The target is a helix-turn-helix domain containing protein from an uncultured Caudovirales phage.

Target sequence: MTDTKTLGPRELAAILHKGVDTIKTDSRRRPETLPPRLKIPGSNRLLWLESDVVAWLQACRTAGDEQ

Starting binder sequence: SEEETVRRLERMLRRVANLLANDDPRAMKALDEFVSFLFKSFPGIRGRVSYEDMKDQVFIALMTGEEEDIKKVYDILSKLSPMLAEAFLKVALQ

In silico complex, binder last:
Amino acid sequence: MTDTKTLGPRELAAILHKGVDTIKTDSRRRPETLPPRLKIPGSNRLLWLESDVVAWLQACRTAGDEQ
Amino acid sequence: SEEETVRRLERMLRRVANLLANDDPRAMKALDEFVSFLFKSFPGIRGRVSYEDMKDQVFIALMTGEEEDIKKVYDILSKLSPMLAEAFLKVALQ
């Protein structure tokens, strides 16, 4: 069974070492500074798929290595 | 009347919530229109919260559904109109 763990703002904040309020505000003002959001049709909830967050973090690490 | 104004604001807010739930690119314009009409209709809000901060707080309340986020908006609106605050609560909790 594929792992489909979803994260809310509190879980993402812990992973990124940011404040929860910062995650919430950034999701409107600076969405490009966060991992891609999980968009469920008919839902307006802020959620992230854990695997997308991991992939995003790996991309950040690779970009830093290349510089 | 206040009742008619509140009903219009409620309809606008439901549109914002629906557009957000469908990931519709019109959602940000709808949010701006809602806050714009709110600031026009209840000018006392200008001394309580900035235009951009109100957009943040409404967005966050609708996108999280968390009690603390909803309460921040509810508390601002209740100082303007109890009817408006109740209308907001109905939309945010659906």

All structures and binding outcomes described here are predictions from a computer model, not measurements.

The first step is E66Y, in a loop of the binder. Owing to this mutation, the complex is predicted to strengthen. Glu66 forms salt bridges with the target's Arg10 and Lys24, whereas Tyr66 rests against those residues and Pro9 as well. An unfavorable approach between the binder's Glu68 and the target's Asp21 also disappears. A broad aromatic ring can cover a proline and the hydrocarbon stems of basic side chains, which is probably worth more here than exposed ion pairs. E66Y enters the parent sequence, the best design so far and the basis for the next mutation.

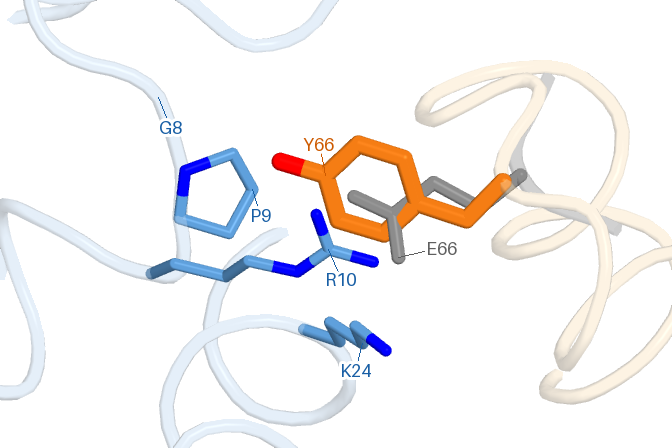
E66Y beside the target's Gly8, Pro9, Arg10 and Lys24, with the old side chain in gray, the new one in orange and target residues in blue. Dashes in these pictures mark polar contacts in a single prediction; the text goes by what most predictions agree on, which may be fewer bonds.

The next step, E52A, shortens an acidic side chain in the binder's helix 4. In predicted binding, the variant is impaired. Glu52 pairs with the target's Arg28, but alanine only grazes Arg28 and Arg29. The binder's neighboring Asp53 also loses its salt bridge to Arg29. A methyl group has neither the reach nor the charge to engage these arginines, which likely accounts for the loss. Glu52 stays.

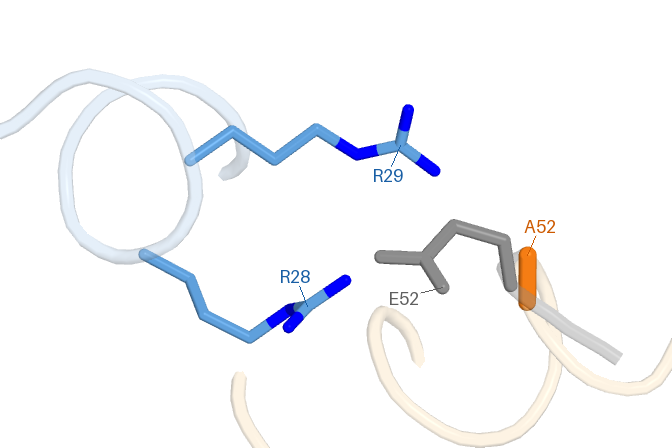
E52A with the target's Arg28 and Arg29.

One turn along the same helix, D56N replaces a carboxylate with an amide. By the model's reckoning, this variant is a far weaker binder than the parent sequence. Asp56 makes salt bridges with the target's Arg28 and Arg29; Asn56 instead forms hydrogen bonds to Thr25 and Arg28. The binder's Asp53 also parts from Arg29, and its Lys55 no longer lies against Arg28. Because asparagine is almost the same size as aspartate, the result points to a need for negative charge that hydrogen bonding alone cannot meet. Asp56 is retained.

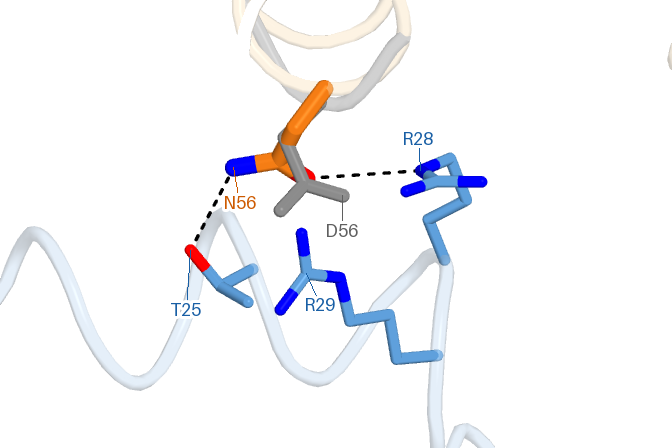
D56N with the target's Thr25, Arg28 and Arg29.

Y66I returns to the binder's loop. With this mutation, the binder is expected to bind much less tightly. Isoleucine keeps no consistent contact with the target where tyrosine covers Pro9, Arg10 and Lys24, and the binder's Glu68 loses its salt bridge to Lys24. Hydrophobicity alone is apparently insufficient: a short, branched side chain seems unable to span the surface that the ring reaches. The parent sequence keeps Tyr66.

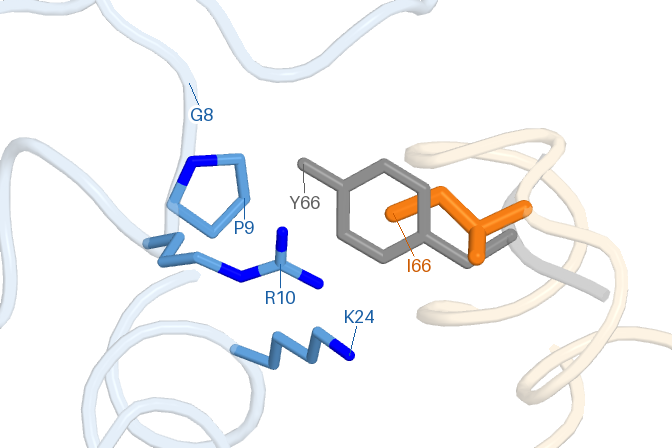
Y66I with the target's Gly8, Pro9, Arg10 and Lys24.

Back in helix 4, K55L exchanges a basic residue for a nonpolar one. The mutation renders the binder more potent at binding the target, according to the prediction. Lys55 leans on the target's Arg28, but in doing so brings positive charges together. Leu55 preserves the packing without the repulsion, which is the likely source of the gain, and the improvement comes even though the binder's Met28 loses contact with that arginine. K55L joins E66Y in the parent sequence.

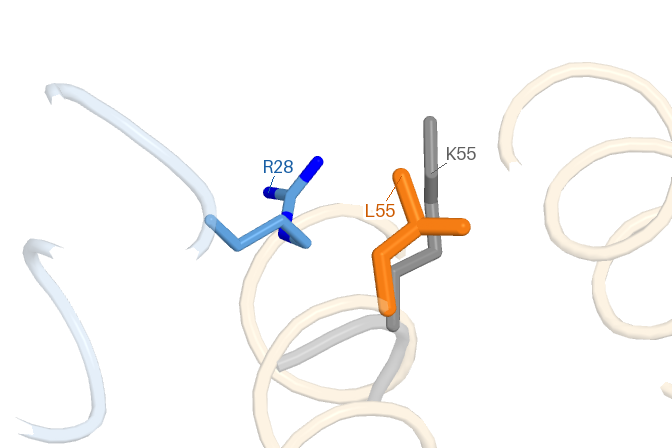
K55L with the target's Arg28.

The following step combines F59V in helix 4 with G65N and Y66L in the adjoining loop. Owing to these mutations, the modelled complex weakens sharply. In the parent sequence, Phe59 lies against the target's Ser27 and Arg28, Gly65 brushes Arg45, and Tyr66 covers Pro9, Arg10 and Lys24. The variant cannot be placed reliably on the target, so its new contacts are unknown. Removing the aromatic rings plausibly costs packing, and replacing glycine may restrict the loop, but no single mutation can be blamed. None is carried forward.

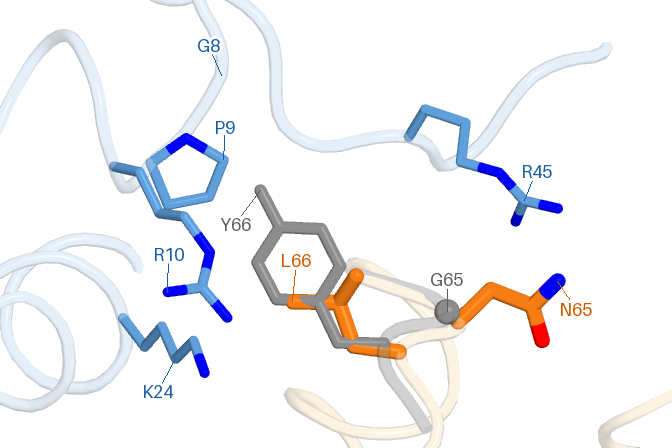
Y66L and G65N with the target's Gly8, Pro9, Arg10, Lys24 and Arg45.

A21R puts a long, basic side chain in the binder's helix 1. As far as predicted binding goes, the variant is essentially unchanged. Ala21 sits against the target's loop residues Gly42 and Ser43 and forms backbone hydrogen bonds with them. Arg21 keeps the bond to Gly42, loses the one to Ser43 and extends its packing to Asn44. The added contact may simply offset the lost bond. The parent sequence is left as it is.

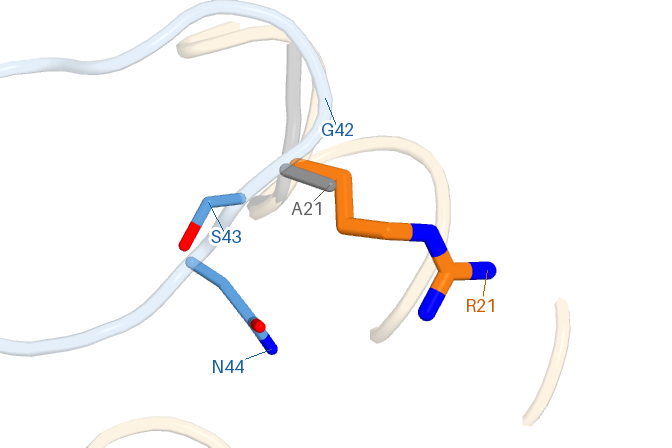
A21R with the target's Gly42, Ser43 and Asn44.

A17G removes a methyl group one turn earlier in that helix. By the model's reckoning, the variant is about as good a binder as the parent sequence. Alanine and glycine alike make only glancing contact with the target's Asn44, so there seems to be little at the interface to lose. Glycine generally makes helices less stable, but no such cost is evident in this outcome. Ala17 remains.

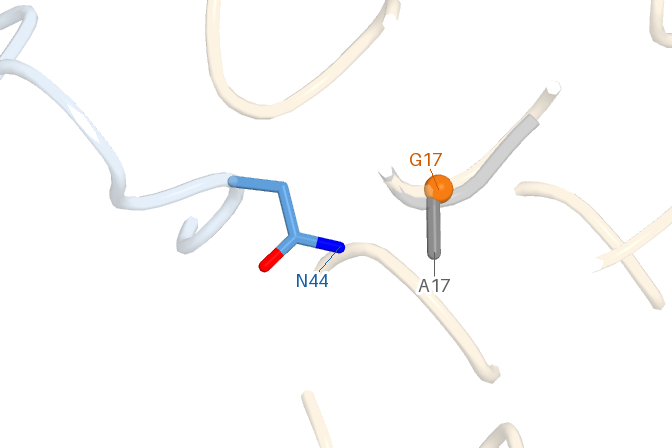
A17G with the target's Asn44.

The next step introduces aspartates through A21D, T64D and Y66D. With these mutations, the binder is expected to bind far less tightly. Asp21 of the binder trades alanine's contacts with the target's Gly42 and Ser43 for a hydrogen bond to Asn44. Asp64 gives up threonine's packing against Lys24 and makes a backbone hydrogen bond to Arg45, while Asp66 only skims Lys24.

The disturbance spreads. The binder's Asp56 and Ile60 now touch the target's Thr25, but backbone hydrogen bonds from Leu62 to Arg45 and from Met63 to Leu46 are lost, as is the salt bridge from Glu68 to Arg10. The individual effects cannot be separated, yet the result suggests that extra negative charge does not compensate for lost fit, even on a basic surface. The set is discarded.

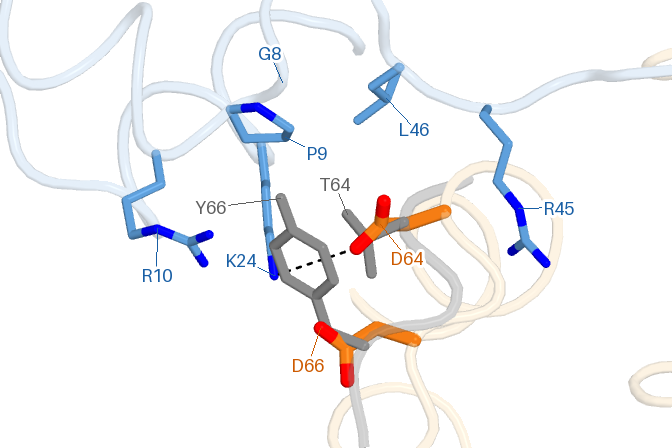
T64D and Y66D with the target's Gly8, Pro9, Arg10, Lys24, Arg45 and Leu46.

D53E lengthens an acidic side chain in helix 4 by one methylene group. The mutation renders the binder neither appreciably more nor less potent in predicted binding. Asp53 pairs with the target's Arg29, whereas Glu53 finds no lasting partner. This salt bridge therefore appears dispensable, suggesting that its disappearance is not the main reason for the earlier losses with E52A and D56N. The parent sequence retains Asp53.

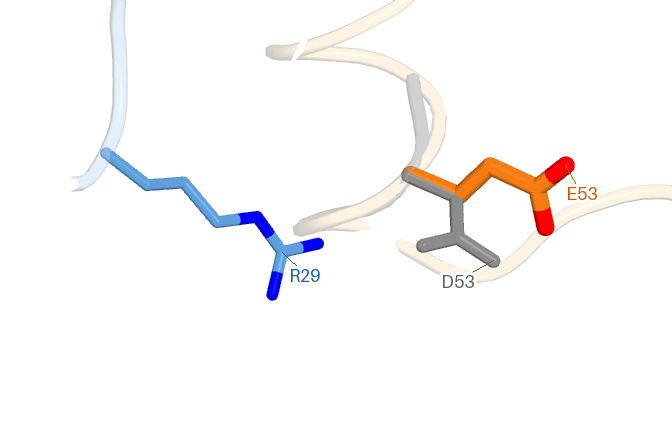
D53E with the target's Arg29.

D23S removes a charge from the loop after the binder's helix 1. Following this mutation, the computed complex stays about as stable as before. Asp23 lies against the target's Lys39 and forms a salt bridge with it, while serine makes only faint contact with Arg37 and Lys39. An ion pair between loops may add little because water solvates the separated charges about as well. The mutation is not adopted.

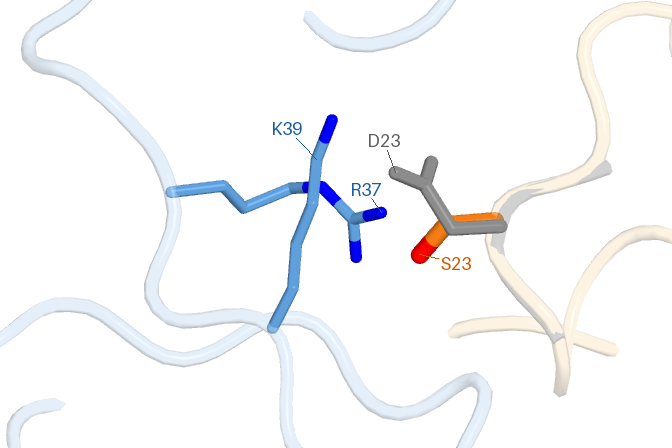
D23S with the target's Arg37 and Lys39.

D56L places a nonpolar side chain at position 56 of helix 4. In terms of predicted binding, the variant is severely impaired. Leucine cannot reproduce the salt bridges from Asp56 to the target's Arg28 and Arg29, and the model finds no dependable binding arrangement. Together with D56N, this argues that the carboxylate anchors the interface. Leucine suits position 55, where it replaces a repelling charge, but here it removes an attracting one. Asp56 stays.

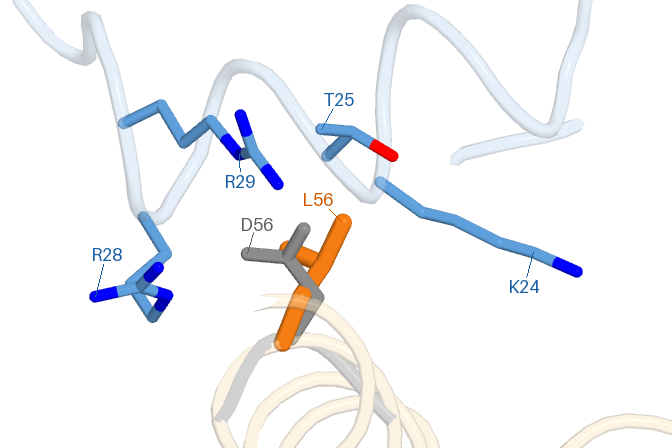
D56L, with the variant overlaid on the parent's pose, beside the target's Lys24, Thr25, Arg28 and Arg29.

A17K brings a long, charged side chain to helix 1. The model rates this variant about as good a binder as the parent sequence. Lys17 packs against the target's Asn44, which alanine hardly reaches, but the contact brings no clear benefit. With both glycine and lysine tolerated, position 17 appears to be peripheral. Alanine is kept.

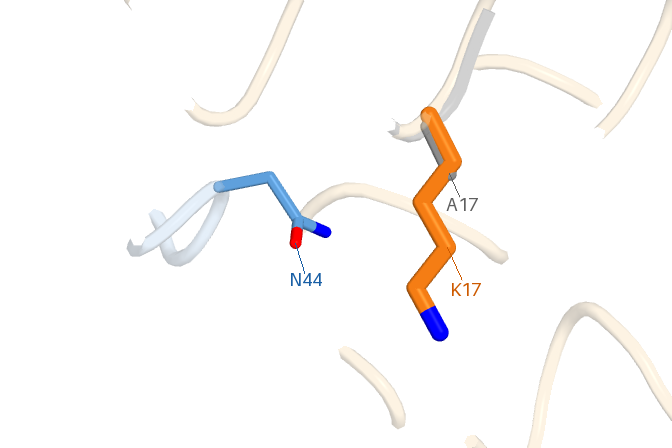
A17K with the target's Asn44.

Y66R puts a basic residue in the loop after helix 4. With this mutation, the binder is expected to bind much less tightly. Tyrosine's packing against the target's Pro9, Arg10 and Lys24 is lost, and Arg66 brings its positive charge close to Arg10. The binder's Glu68 again loses its salt bridge to Lys24. Arginine has the length that isoleucine lacks, but its charge probably prevents it from settling on this basic patch. Tyr66 remains.

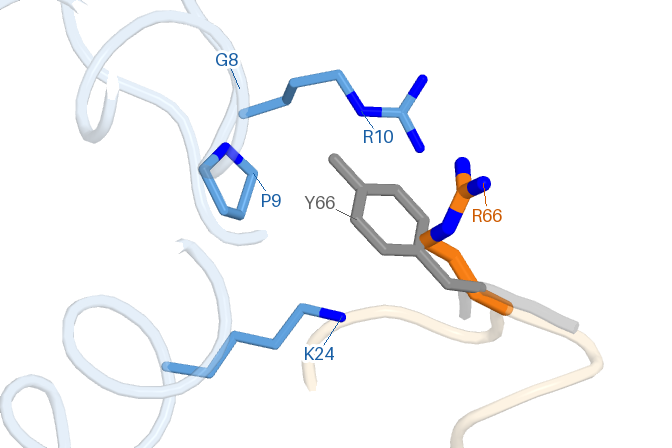
Y66R with the target's Gly8, Pro9, Arg10 and Lys24.

Another step combines L20M and A21R in helix 1 with M63V in helix 4. Together they render the binder more potent in predicted binding. Met20, like leucine, only brushes the target's Ser43 and Asn44. Arg21 again keeps the backbone hydrogen bond to Gly42, gives up the one to Ser43 and packs along Gly42, Ser43 and Asn44. Val63 retains methionine's packing and backbone hydrogen bond with Leu46 but no longer touches Asn44.

A21R alone makes little difference, so the gain presumably involves L20M, M63V or an interplay within the set. The contacts do not reveal which. All three mutations enter the parent sequence.

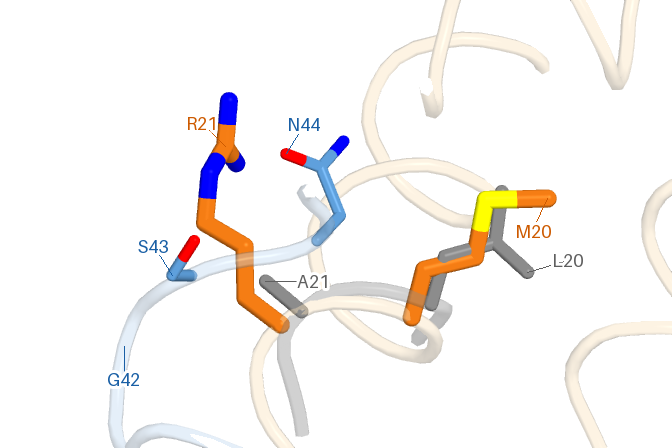
A21R and L20M with the target's Gly42, Ser43 and Asn44.

L62F enlarges a nonpolar side chain in helix 4. With this mutation in place, the modelled complex holds together about as well as before. Leu62 and Phe62 each form a backbone hydrogen bond to the target's Asn44, and the binder's Met20 now packs against that residue. Since position 62 engages the target through its main chain, the exchange of side chains may matter little. Leu62 is retained.

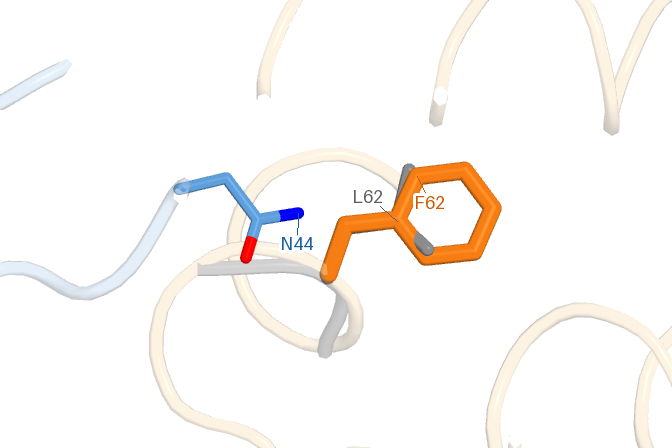
L62F with the target's Asn44.

The best design overall carries L20M, A21R, K55L, M63V and E66Y. It is predicted to bind far better than the starting design, and its interface is modelled with confidence.

Final binder sequence: SEEETVRRLERMLRRVANLMRNDDPRAMKALDEFVSFLFKSFPGIRGRVSYEDMLDQVFIALVTGYEEDIKKVYDILSKLSPMLAEAFLKVALQ

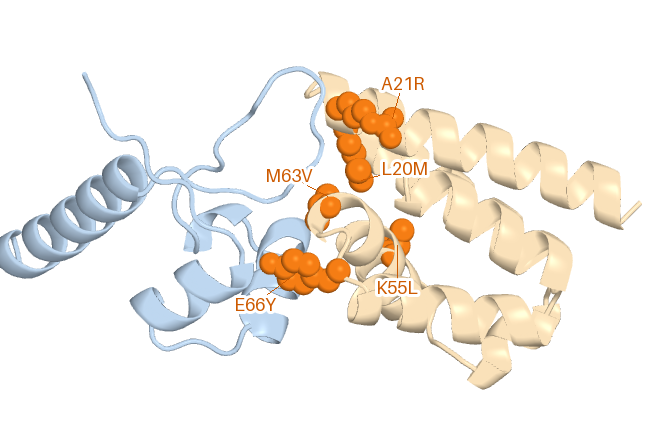
The whole final complex, with the target in pale blue, the binder in pale orange and side chains that differ from the start as orange spheres.

Against this target, the predictions favor precisely placed acidic residues supported by close packing. Helix 4 of the binder carries much of the interface. Position 56 calls for aspartate to pair with the target's Arg28 and Arg29, position 52 favors glutamate facing Arg28, and position 55 does better with leucine than with lysine. At position 66, tyrosine is the best residue tried, covering the target's Pro9, Arg10 and Lys24.

Other contacts persist in the final model, although their individual worth is not established. The binder's Phe59 lies against Ser27 and Arg28, Ile60 and Thr64 meet Lys24, and Glu68 and Asp69 add salt bridges in the region of Arg10 and Lys24. Binder positions 21, 62 and 63 hold the target's loop from Gly42 to Leu46 through backbone hydrogen bonds, with Met20, Arg21 and Val63 favored as a set. Positions 17, 23, 53 and 62 tolerate the replacements tried.

The predictions argue against removing the charge at position 52 or 56, placing a positive charge at 55 or 66, shrinking Tyr66 to a branched aliphatic residue, or trading several packing residues for aspartates simply because the target surface is basic.